# An antibody interface on a heavy-metal-associated domain

The surface covered by this binder runs across two helices and the neighbouring strands and loops of a heavy-metal-associated domain-containing protein from Actinomycetes. It is rich in acidic side chains, with small nonpolar patches between them.

Target sequence: MTEQQHSDPPAVEQAEETGQVQTTKVVVSGMTCGHCTSAVTEELKEVPSVLEVRIDNLVAGGDTDVFVDSDGPLDLEAARAAVEEAGYTATI

The binder was an antibody Fv, with a heavy chain (HC) and a light chain (LC).

Starting sequences: VH: QVQLVQSGAEVKKPGASVKVSCKAFGYTFTRHGIHWVRQAPGQGLEWVGWIYPSLGTTRYAQKFQGRVTMTRDTSISTAYMELSRLRSDDTAVYYCARMNPGHGGGFDSWGQGTMVTVSS VL: DIQMTQSPSSVSASVGDRVTIACQASQYISSYLNWYQQRPGKAPQLLIYAASNLQSGVPSRFSGSGSGTDFTLTINSLQPEDFATYYCQQIFKKPITFGGGTKLEIK

Modelled complex:
């Protein structure tokens, strides 16, 4: 887990809360090896809202679940374009 | 209401470093990305980079990689940008801005800007 | 990197005129295009997000259109307070980039 050396109460006294980290599953077709997943990961990290990309179980030649953490809702069209730039097809 | 308040103007010599602060009010600081944008006198806007305060995640524009460091102190809702090995073409107003994560992420709140002047 | 090209770089117009400002992306950006107004000595202010959505508090004489690579900001019935510089911004792919700006001057 992330290390917490102190309690983390809100640092701002204001009432309005907006945005938070969200995780989106993007299904990517056609990846065949672990090194192939690096291309998809690098392109997805180019999407401005994206914080991190995780791929736990590559399904070689099939559909692989790709988990994308973002600042608020993932920009879906940008994410699709990123996967396509890497050479693969995304279902969102 | 959302407000970003930046530290005051700085005059620096070439080769020095500058650290600009951006204190957030009116929203939960840790839940929004803070972007840094600069504007040289009479020129357009240039993205420097970004930090996500909750995680400390950063990304810098390539031309600043190796010279810029973005940090934050969540206990005082403050983001920082430090630029090292300053040269005269780093003279600019430096803005912090909050990205609104809904629909395309417009920068809906900007700090007042911090003038950094680099001169011999 | 995605280059954003604005035209014209400056324009002179009279109060009441209709002004259009063009912004072209060097590659497809869908509708991930924002417009900002910057008055002299002030920080930029968001006018339009996602190509065509008016930010809260922005007068209805401002409108945005376009998708893909070609975008337009339109000011109908120009007012004296609209004298400013306008920037487009893409947020489709890092690094985030802005157009070169269009300075709007009153005749």
């Amino acid at each position: 887990m992330t290390e917490q050396q102190h309690s983390d109460p809100p640092a701002v006294e204001q009432a309005e809360e907006t945005g938070q980290v969200q995780t989106t599953k993007v299904v990517v077709s056609g990846m065949t090896c672990g090194h192939c997943t690096s291309a998809v990961t690098e392109e997805l990290k180019e999407v401005p809202s994206v914080l991190e990309v995780r791929i736990d179980n590559l399904v070689a030649g099939g559909d692989t679940d790709v988990f994308v953490d973002s600042d608020g809702p993932l920009d879906l069209e940008a994410a699709r374009a990123a996967v396509e730039e890497a050479g693969y097809t995304a279902t969102i | 209401q959302v407000q970003l308040v930046q530290s005051g103007a700085e005059v620096k010599k070439p080769g020095a470093s500058v650290k600009v602060s951006c204190k957030a009010f009116g929203y939960t600081f840790t839940r929004h990305g803070i972007h840094w944008v600069r504007q040289a006198p009479g020129q357009g806007l240039e993205w420097v980079g970004w930090i996500y305060p909750s995680l400390g995640t950063t990304r810098y524009a390539q031309k600043f990689q190796g010279r810029v460091t973005m940090t934050r102190d969540t206990s005082i809702s403050t983001a920082y940008m430090e630029l090292s090995r300053l040269r005269s073409d780093d003279t600019a107003v430096y803005y912090c801005a909050r990205m609104n994560p809904g629909h395309g992420g417009g920068f809906d709140s900007w700090g007042q800007g911090t003038m950094v002047t680099v001169s011999s | 990197d995605i280059q954003m090209t604005q035209s014209p770089s400056s324009v002179s117009a009279s109060v009441g005129d209709r002004v259009t400002i063009a912004c072209q992306a060097s590659q497809y950006i869908s509708s991930y295009l924002n417009w900002y107004q910057q008055r002299p000595g002030k920080a930029p202010q968001l006018l339009i997000y996602a190509a065509s959505n008016l930010q809260s508090g922005v007068p209805s004489r401002f409108s945005g259109s376009g998708s893909g690579t070609d975008f337009t900001l339109t000011i109908n019935s120009l007012q004296p307070e609209d004298f400013a510089t306008y920037y487009c911004q893409q947020i489709f792919k890092k690094p985030i980039t802005f157009g070169g700006g269009t300075k709007l001057e009153i005749k």

Numbering is sequential along each chain and follows no antibody scheme. None of these binders was made or tested, and both the structures and the effects on binding are predictions. Each round applied its swaps to the running best and was compared with it.

## Target D71 and the rim of the site

Round 1 combined HC P101→A/LC Y32→F/LC F92→R and was predicted to be damaging. In the starting design, HC P101 rested against target G72, LC Y32 against target D75, and LC F92 against target A78 and A81. The swaps removed a rigid proline, deleted a hydroxyl and put a charge opposite the alanines. The variant could not be placed reliably on the target, and the round did not separate these effects. The start remained the running best.

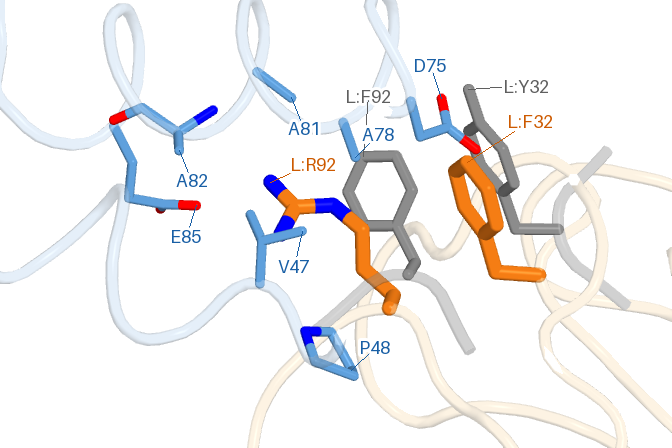
LC F92→R and LC Y32→F are shown near target D75, A78 and A81, with old side chains gray, new ones orange and target residues blue. Only one of the repeated predictions is pictured each time, with dashes for its possible hydrogen bonds; the text counts only contacts that most of the models share.

In round 2, HC G33→K was predicted to be severely damaging. The glycine, in CDR-H1, had made a hydrogen bond from its backbone to target D71, and no dependable binding geometry emerged with lysine. A positive charge might seem a natural partner for aspartate, but such a close backbone approach probably left no room for a long side chain.

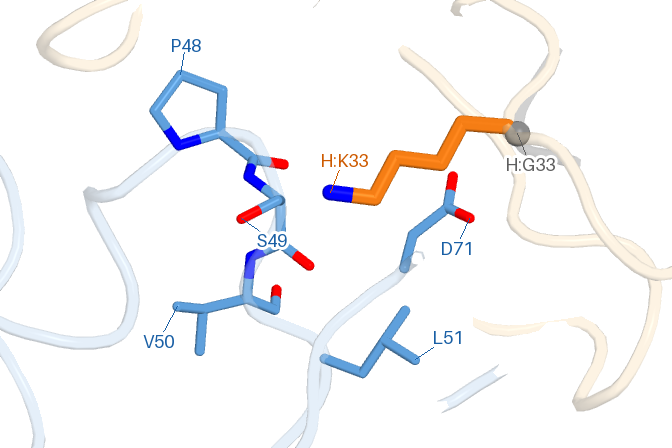
HC G33→K is overlaid on the earlier pose beside target S49, L51 and D71.

Round 3 introduced HC R31→N/HC M99→R/HC N100→L, a set predicted to be advantageous. In CDR-H3, HC R99 kept the methionine's contact with target S49, and added salt bridges to target D71 and D75 and a hydrogen bond to the D71 backbone. HC R31 had lain against target E17 and Q20, whereas the asparagine only grazed G19, Q20 and D71. Neither residue at HC position 100 touched the target consistently. An arginine reaching the acidic pair was the most plausible source of the gain, although no variant isolated it. All three swaps were carried forward.

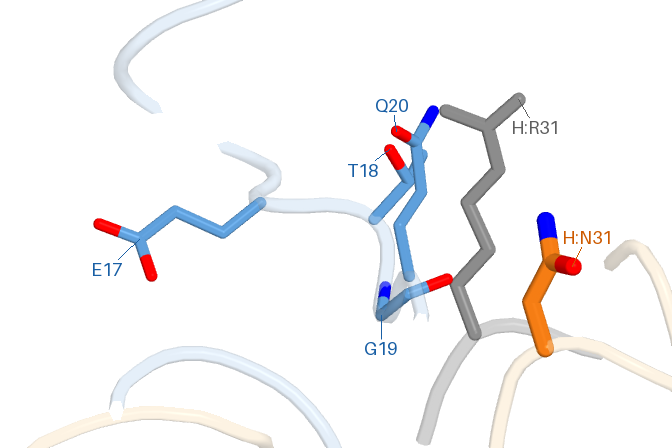
HC R31→N appears beside target E17, T18, G19 and Q20.

HC W50→I/HC P101→Y/LC S30→D, in round 4, was predicted to be strongly damaging. HC W50 had contacted target L51, HC P101 had met target D71 and G72, and LC S30 had hydrogen-bonded to target E77. The variant's position was too uncertain to assign new contacts. The aspartate may have repelled E77, or the tyrosine may have disturbed CDR-H3, but the loss could not be traced to one swap.

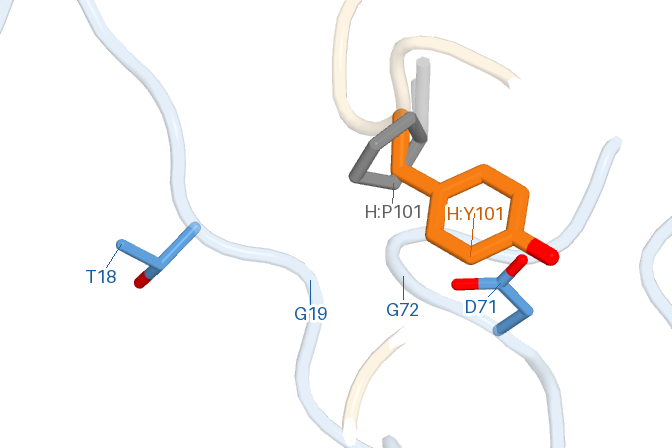
HC P101→Y is overlaid on the earlier pose near target T18, G19, D71 and G72.

## The nonpolar patches at target A78 and L51

Round 5 made LC F92→R alone, and the swap was predicted to be severely damaging. The CDR-L3 phenylalanine had covered target A78 and A81, roughly a helical turn apart, and the arginine variant gave no trustworthy complex. Alanine methyl groups offer an aromatic ring a nonpolar surface but offer a charge no partner, which probably outweighed any attraction to nearby acids. This swap may therefore have contributed to the loss in round 1.

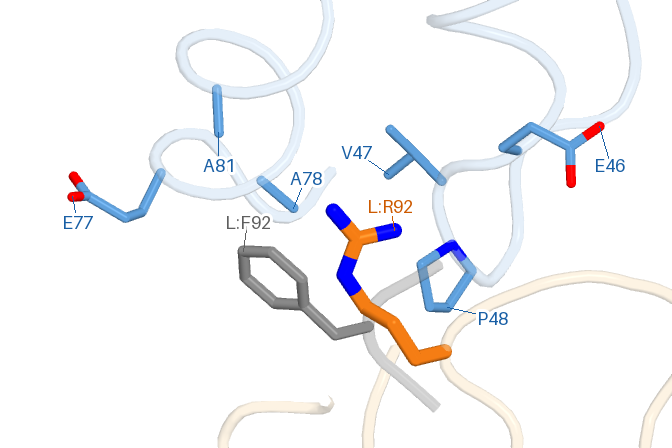
LC F92→R is shown with target P48, E77, A78 and A81.

For round 6, HC L55→M was predicted to be tolerated, with essentially no change. The CDR-H2 leucine had only brushed target L51, while methionine settled against it. Both side chains are hydrophobic and similar in size, and the closer contact brought no evident benefit. The running best kept leucine.

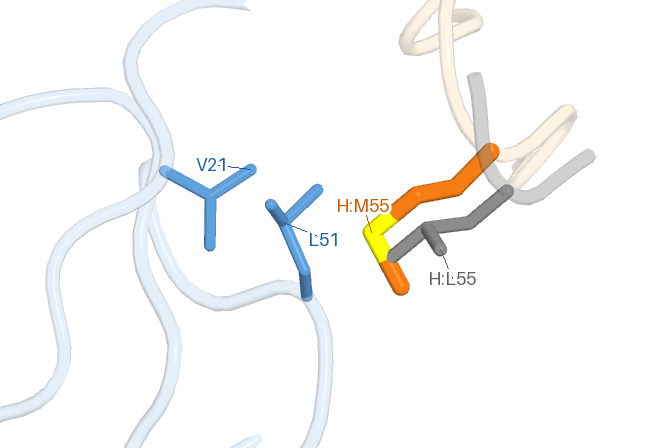
HC L55→M appears next to target V21 and L51.

At the same position, round 7's HC L55→D was predicted to be highly damaging. The light contact with target L51 gave way to a complex that could not be modelled with confidence. Together with the methionine result, this suggested a need for nonpolar character. A carboxylate is costly to strip of water beside a leucine, and an acidic target offers little in return.

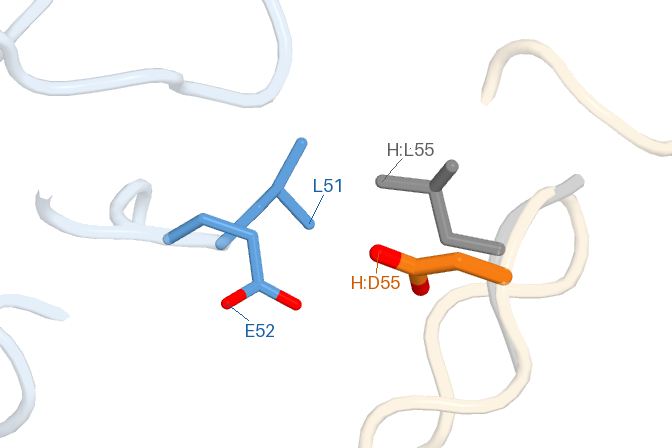
HC L55→D is overlaid on the earlier pose beside target L51 and E52.

## Around the loops at target G19 and P48

Round 8 tried HC N31→Q, which was predicted to be damaging. The longer amide packed against target G19, which asparagine had only skimmed, and HC P101 reached target T18. However, HC R99 lost its salt bridge and hydrogen bond to target D71, and LC I96 left target P48. Closer packing at the rim apparently came at the expense of more valuable central contacts.

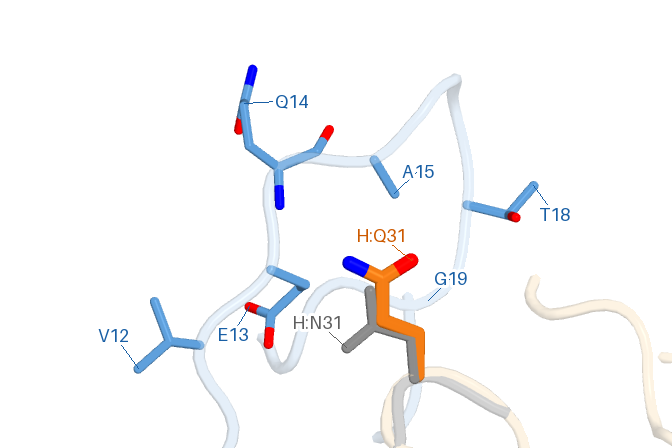
HC N31→Q is shown near target A15, T18 and G19, with the old binder laid onto the new pose.

LC K94→Y, the swap in round 9, was predicted to be damaging. Tyrosine preserved the backbone-to-backbone hydrogen bond with target E46 and the packing against E46 and P48, but lacked lysine's hydrogen bond to the target K45 backbone. Elsewhere, HC R99 lost its contact with target S49 and its salt bridge to D71, and LC I96 parted from target P48. New packing by HC W50 and LC Y32 did not appear to compensate. The ring may have nudged the whole interface out of alignment.

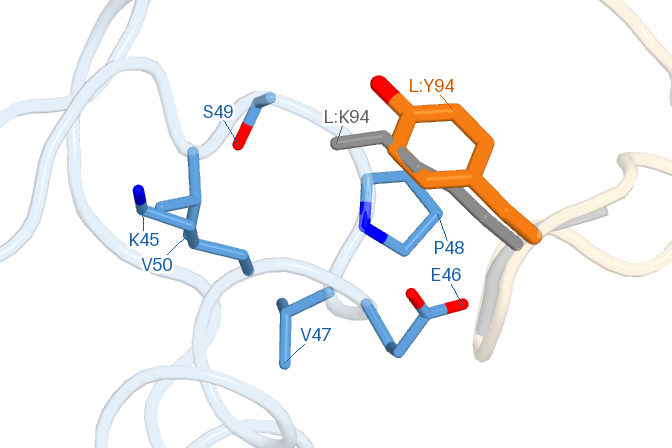
LC K94→Y is drawn against the target segment from K45 to V50.

Round 10 paired HC Y52→W/LC I96→L and was predicted to be severely damaging. HC Y52 had spanned target V21, L51 and D71, while LC I96 touched target P48. No reliable arrangement was obtained for the variant. Both swaps preserved chemical class, so shape probably mattered at one or both sites: tryptophan enlarges the ring system, and leucine moves the branch point.

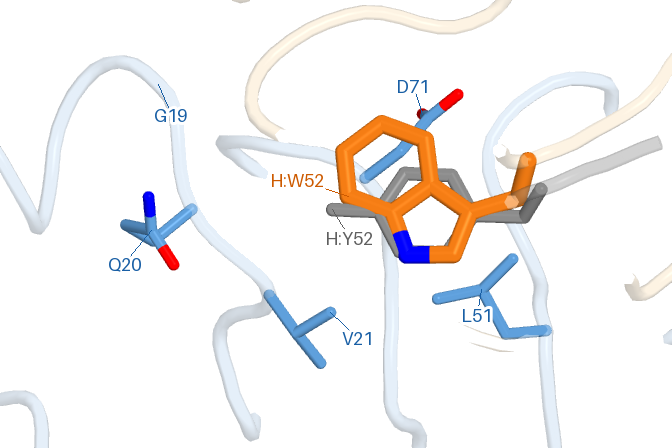
HC Y52→W appears among target V21, L51 and D71.

In round 11, LC K94→N was predicted to be strongly advantageous. Like tyrosine, asparagine retained the backbone bond to target E46 and the packing on E46 and P48, while giving up the bond to K45. HC W50 now reached target D71, and HC R59 traded its salt bridge with target E46 for a hydrogen bond to the target L51 backbone. A compact residue may have let the chains seat better, though the contacts did not fully explain so large a gain. This variant became the running best.

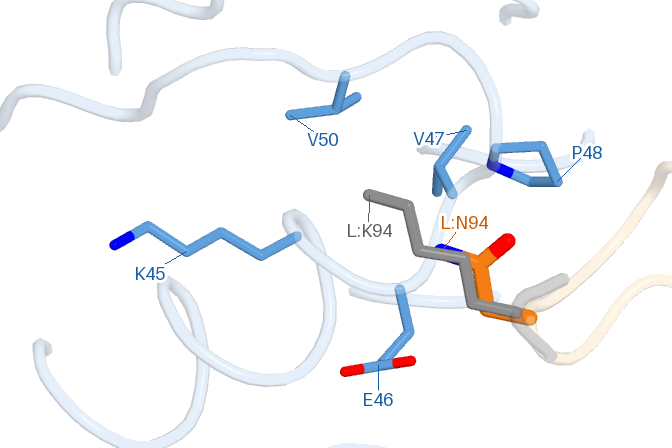
LC K94→N is shown beside target K45, E46 and P48.

## The target L51 strand and the acidic flanks

Round 12 brought HC R59→W, predicted to be highly damaging. The CDR-H2 arginine had hydrogen-bonded to the backbone of target V50 and L51, whereas tryptophan bonded to that of K45. Some contacts formed elsewhere, but HC R99 lost its bond to the target D71 backbone and LC K93 lost its salt bridge to target E43. A rigid indole probably could not reproduce the reach and multiple hydrogen-bond donors of arginine.

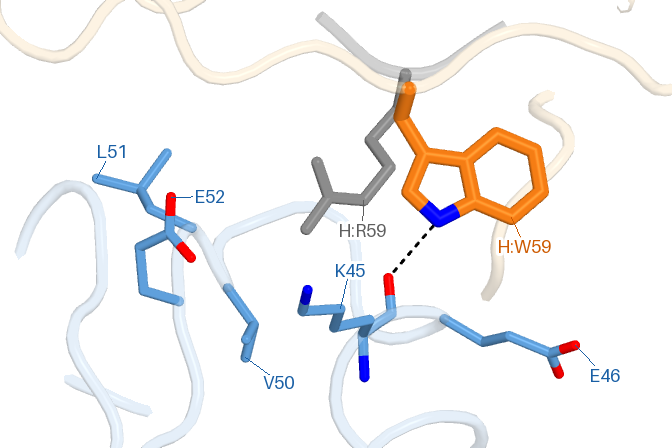
HC R59→W appears near target K45, E46, V50 and L51.

The round 13 combination, HC W50→M/LC Y32→I, was predicted to be advantageous. HC W50 had touched target S49, L51 and D71, but methionine only grazed L51. In CDR-L1, isoleucine kept the contact with target D75 and shed tyrosine's contacts with E77 and A78. Meanwhile, HC L55 closed onto target L51 and LC I91 onto target P48, although HC R99 lost its salt bridge to target D75. Trimming the aromatics may have let their neighbours fit better, but neither swap could be credited alone. Both entered the running best.

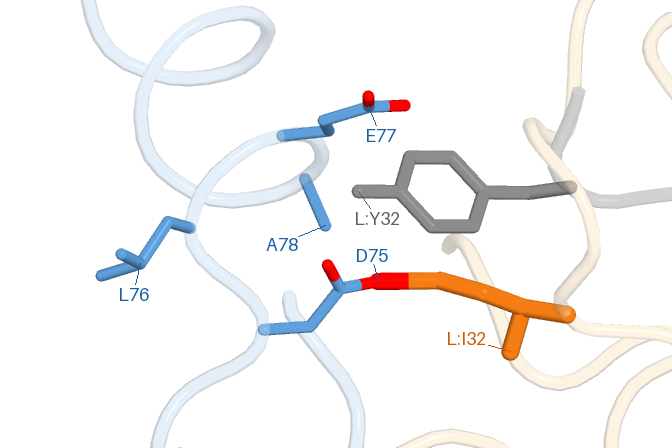
LC Y32→I is shown alongside target D75, L76, E77 and A78.

Round 14 applied HC P101→D/LC S30→Y/LC I32→V and was predicted to be damaging. Where proline had simply rested on target G19, aspartate added hydrogen bonds to T18 and the G19 backbone, but brought its negative charge close to target D71. LC Y30 touched target E77 without serine's hydrogen bond, and the shorter LC V32 scarcely reached target D75. HC R59 also came near the like charge of target K45. Repulsion and loosened LC contacts plausibly outweighed the new bonds.

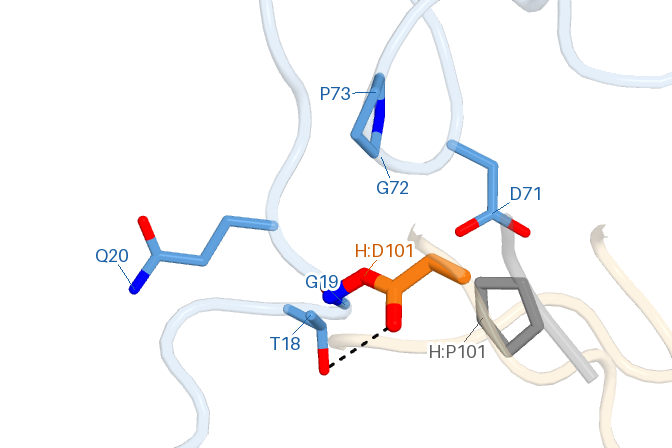
HC P101→D appears among target T18, G19, D71 and G72.

LC N94→W, in round 15, was predicted to be severely damaging. The local contacts with target E46 and P48 survived, but HC G33 lost its hydrogen bond to target D71, which bonded to HC G102 instead. HC R59 left the target L51 backbone and returned to its salt bridge with E46. As with tyrosine, bulk at this LC position seemed to disturb the way the HC sat.

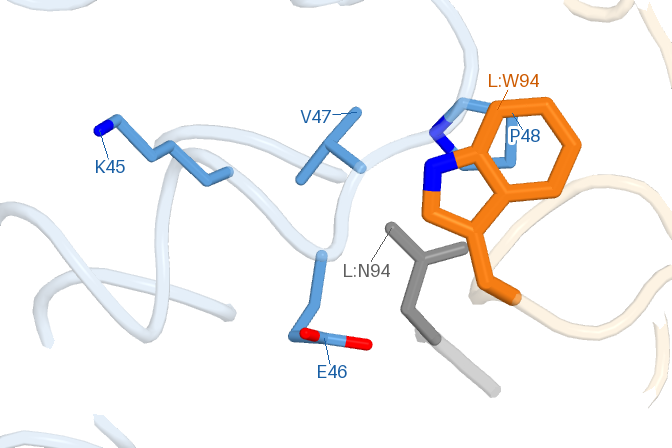
LC N94→W is drawn with target K45, E46, V47 and P48.

## The interface as a whole

The best design overall was that of round 13, which differed from the start by HC R31→N/HC W50→M/HC M99→R/HC N100→L/LC Y32→I/LC K94→N. It was predicted to bind far better than the start, and its interface was modelled with confidence.

Its sequences: VH: QVQLVQSGAEVKKPGASVKVSCKAFGYTFTNHGIHWVRQAPGQGLEWVGMIYPSLGTTRYAQKFQGRVTMTRDTSISTAYMELSRLRSDDTAVYYCARRLPGHGGGFDSWGQGTMVTVSS VL: DIQMTQSPSSVSASVGDRVTIACQASQYISSILNWYQQRPGKAPQLLIYAASNLQSGVPSRFSGSGSGTDFTLTINSLQPEDFATYYCQQIFKNPITFGGGTKLEIK

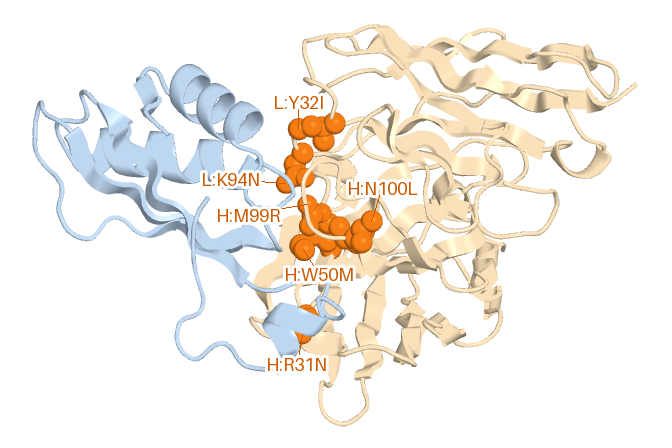
The whole final complex is shown with the target pale blue, the binder pale orange and the side chains that differ from the start as orange spheres.

Around target D71, the predictions favored glycine at HC 33, for a close backbone approach, and designs with arginine at HC 99, for charge pairing. Near target L51, they favored leucine or methionine at HC 55, a hydrogen-bonding arginine at HC 59, and designs retaining HC Y52. On the LC, they favored phenylalanine at 92 over the target's alanines and a compact asparagine at 94 beside target E46 and P48. The smaller hydrophobic residues HC M50 and LC I32 were favored as a pair.

The predictions went against lysine at HC 33, aspartate or arginine facing the nonpolar patches, and large rings at HC 59 or LC 94. Combinations that put an acid near target D71 or E77 also fared poorly. Extra local contacts were not enough to make a design favorable when the HC lost its established hydrogen bonds to target D71.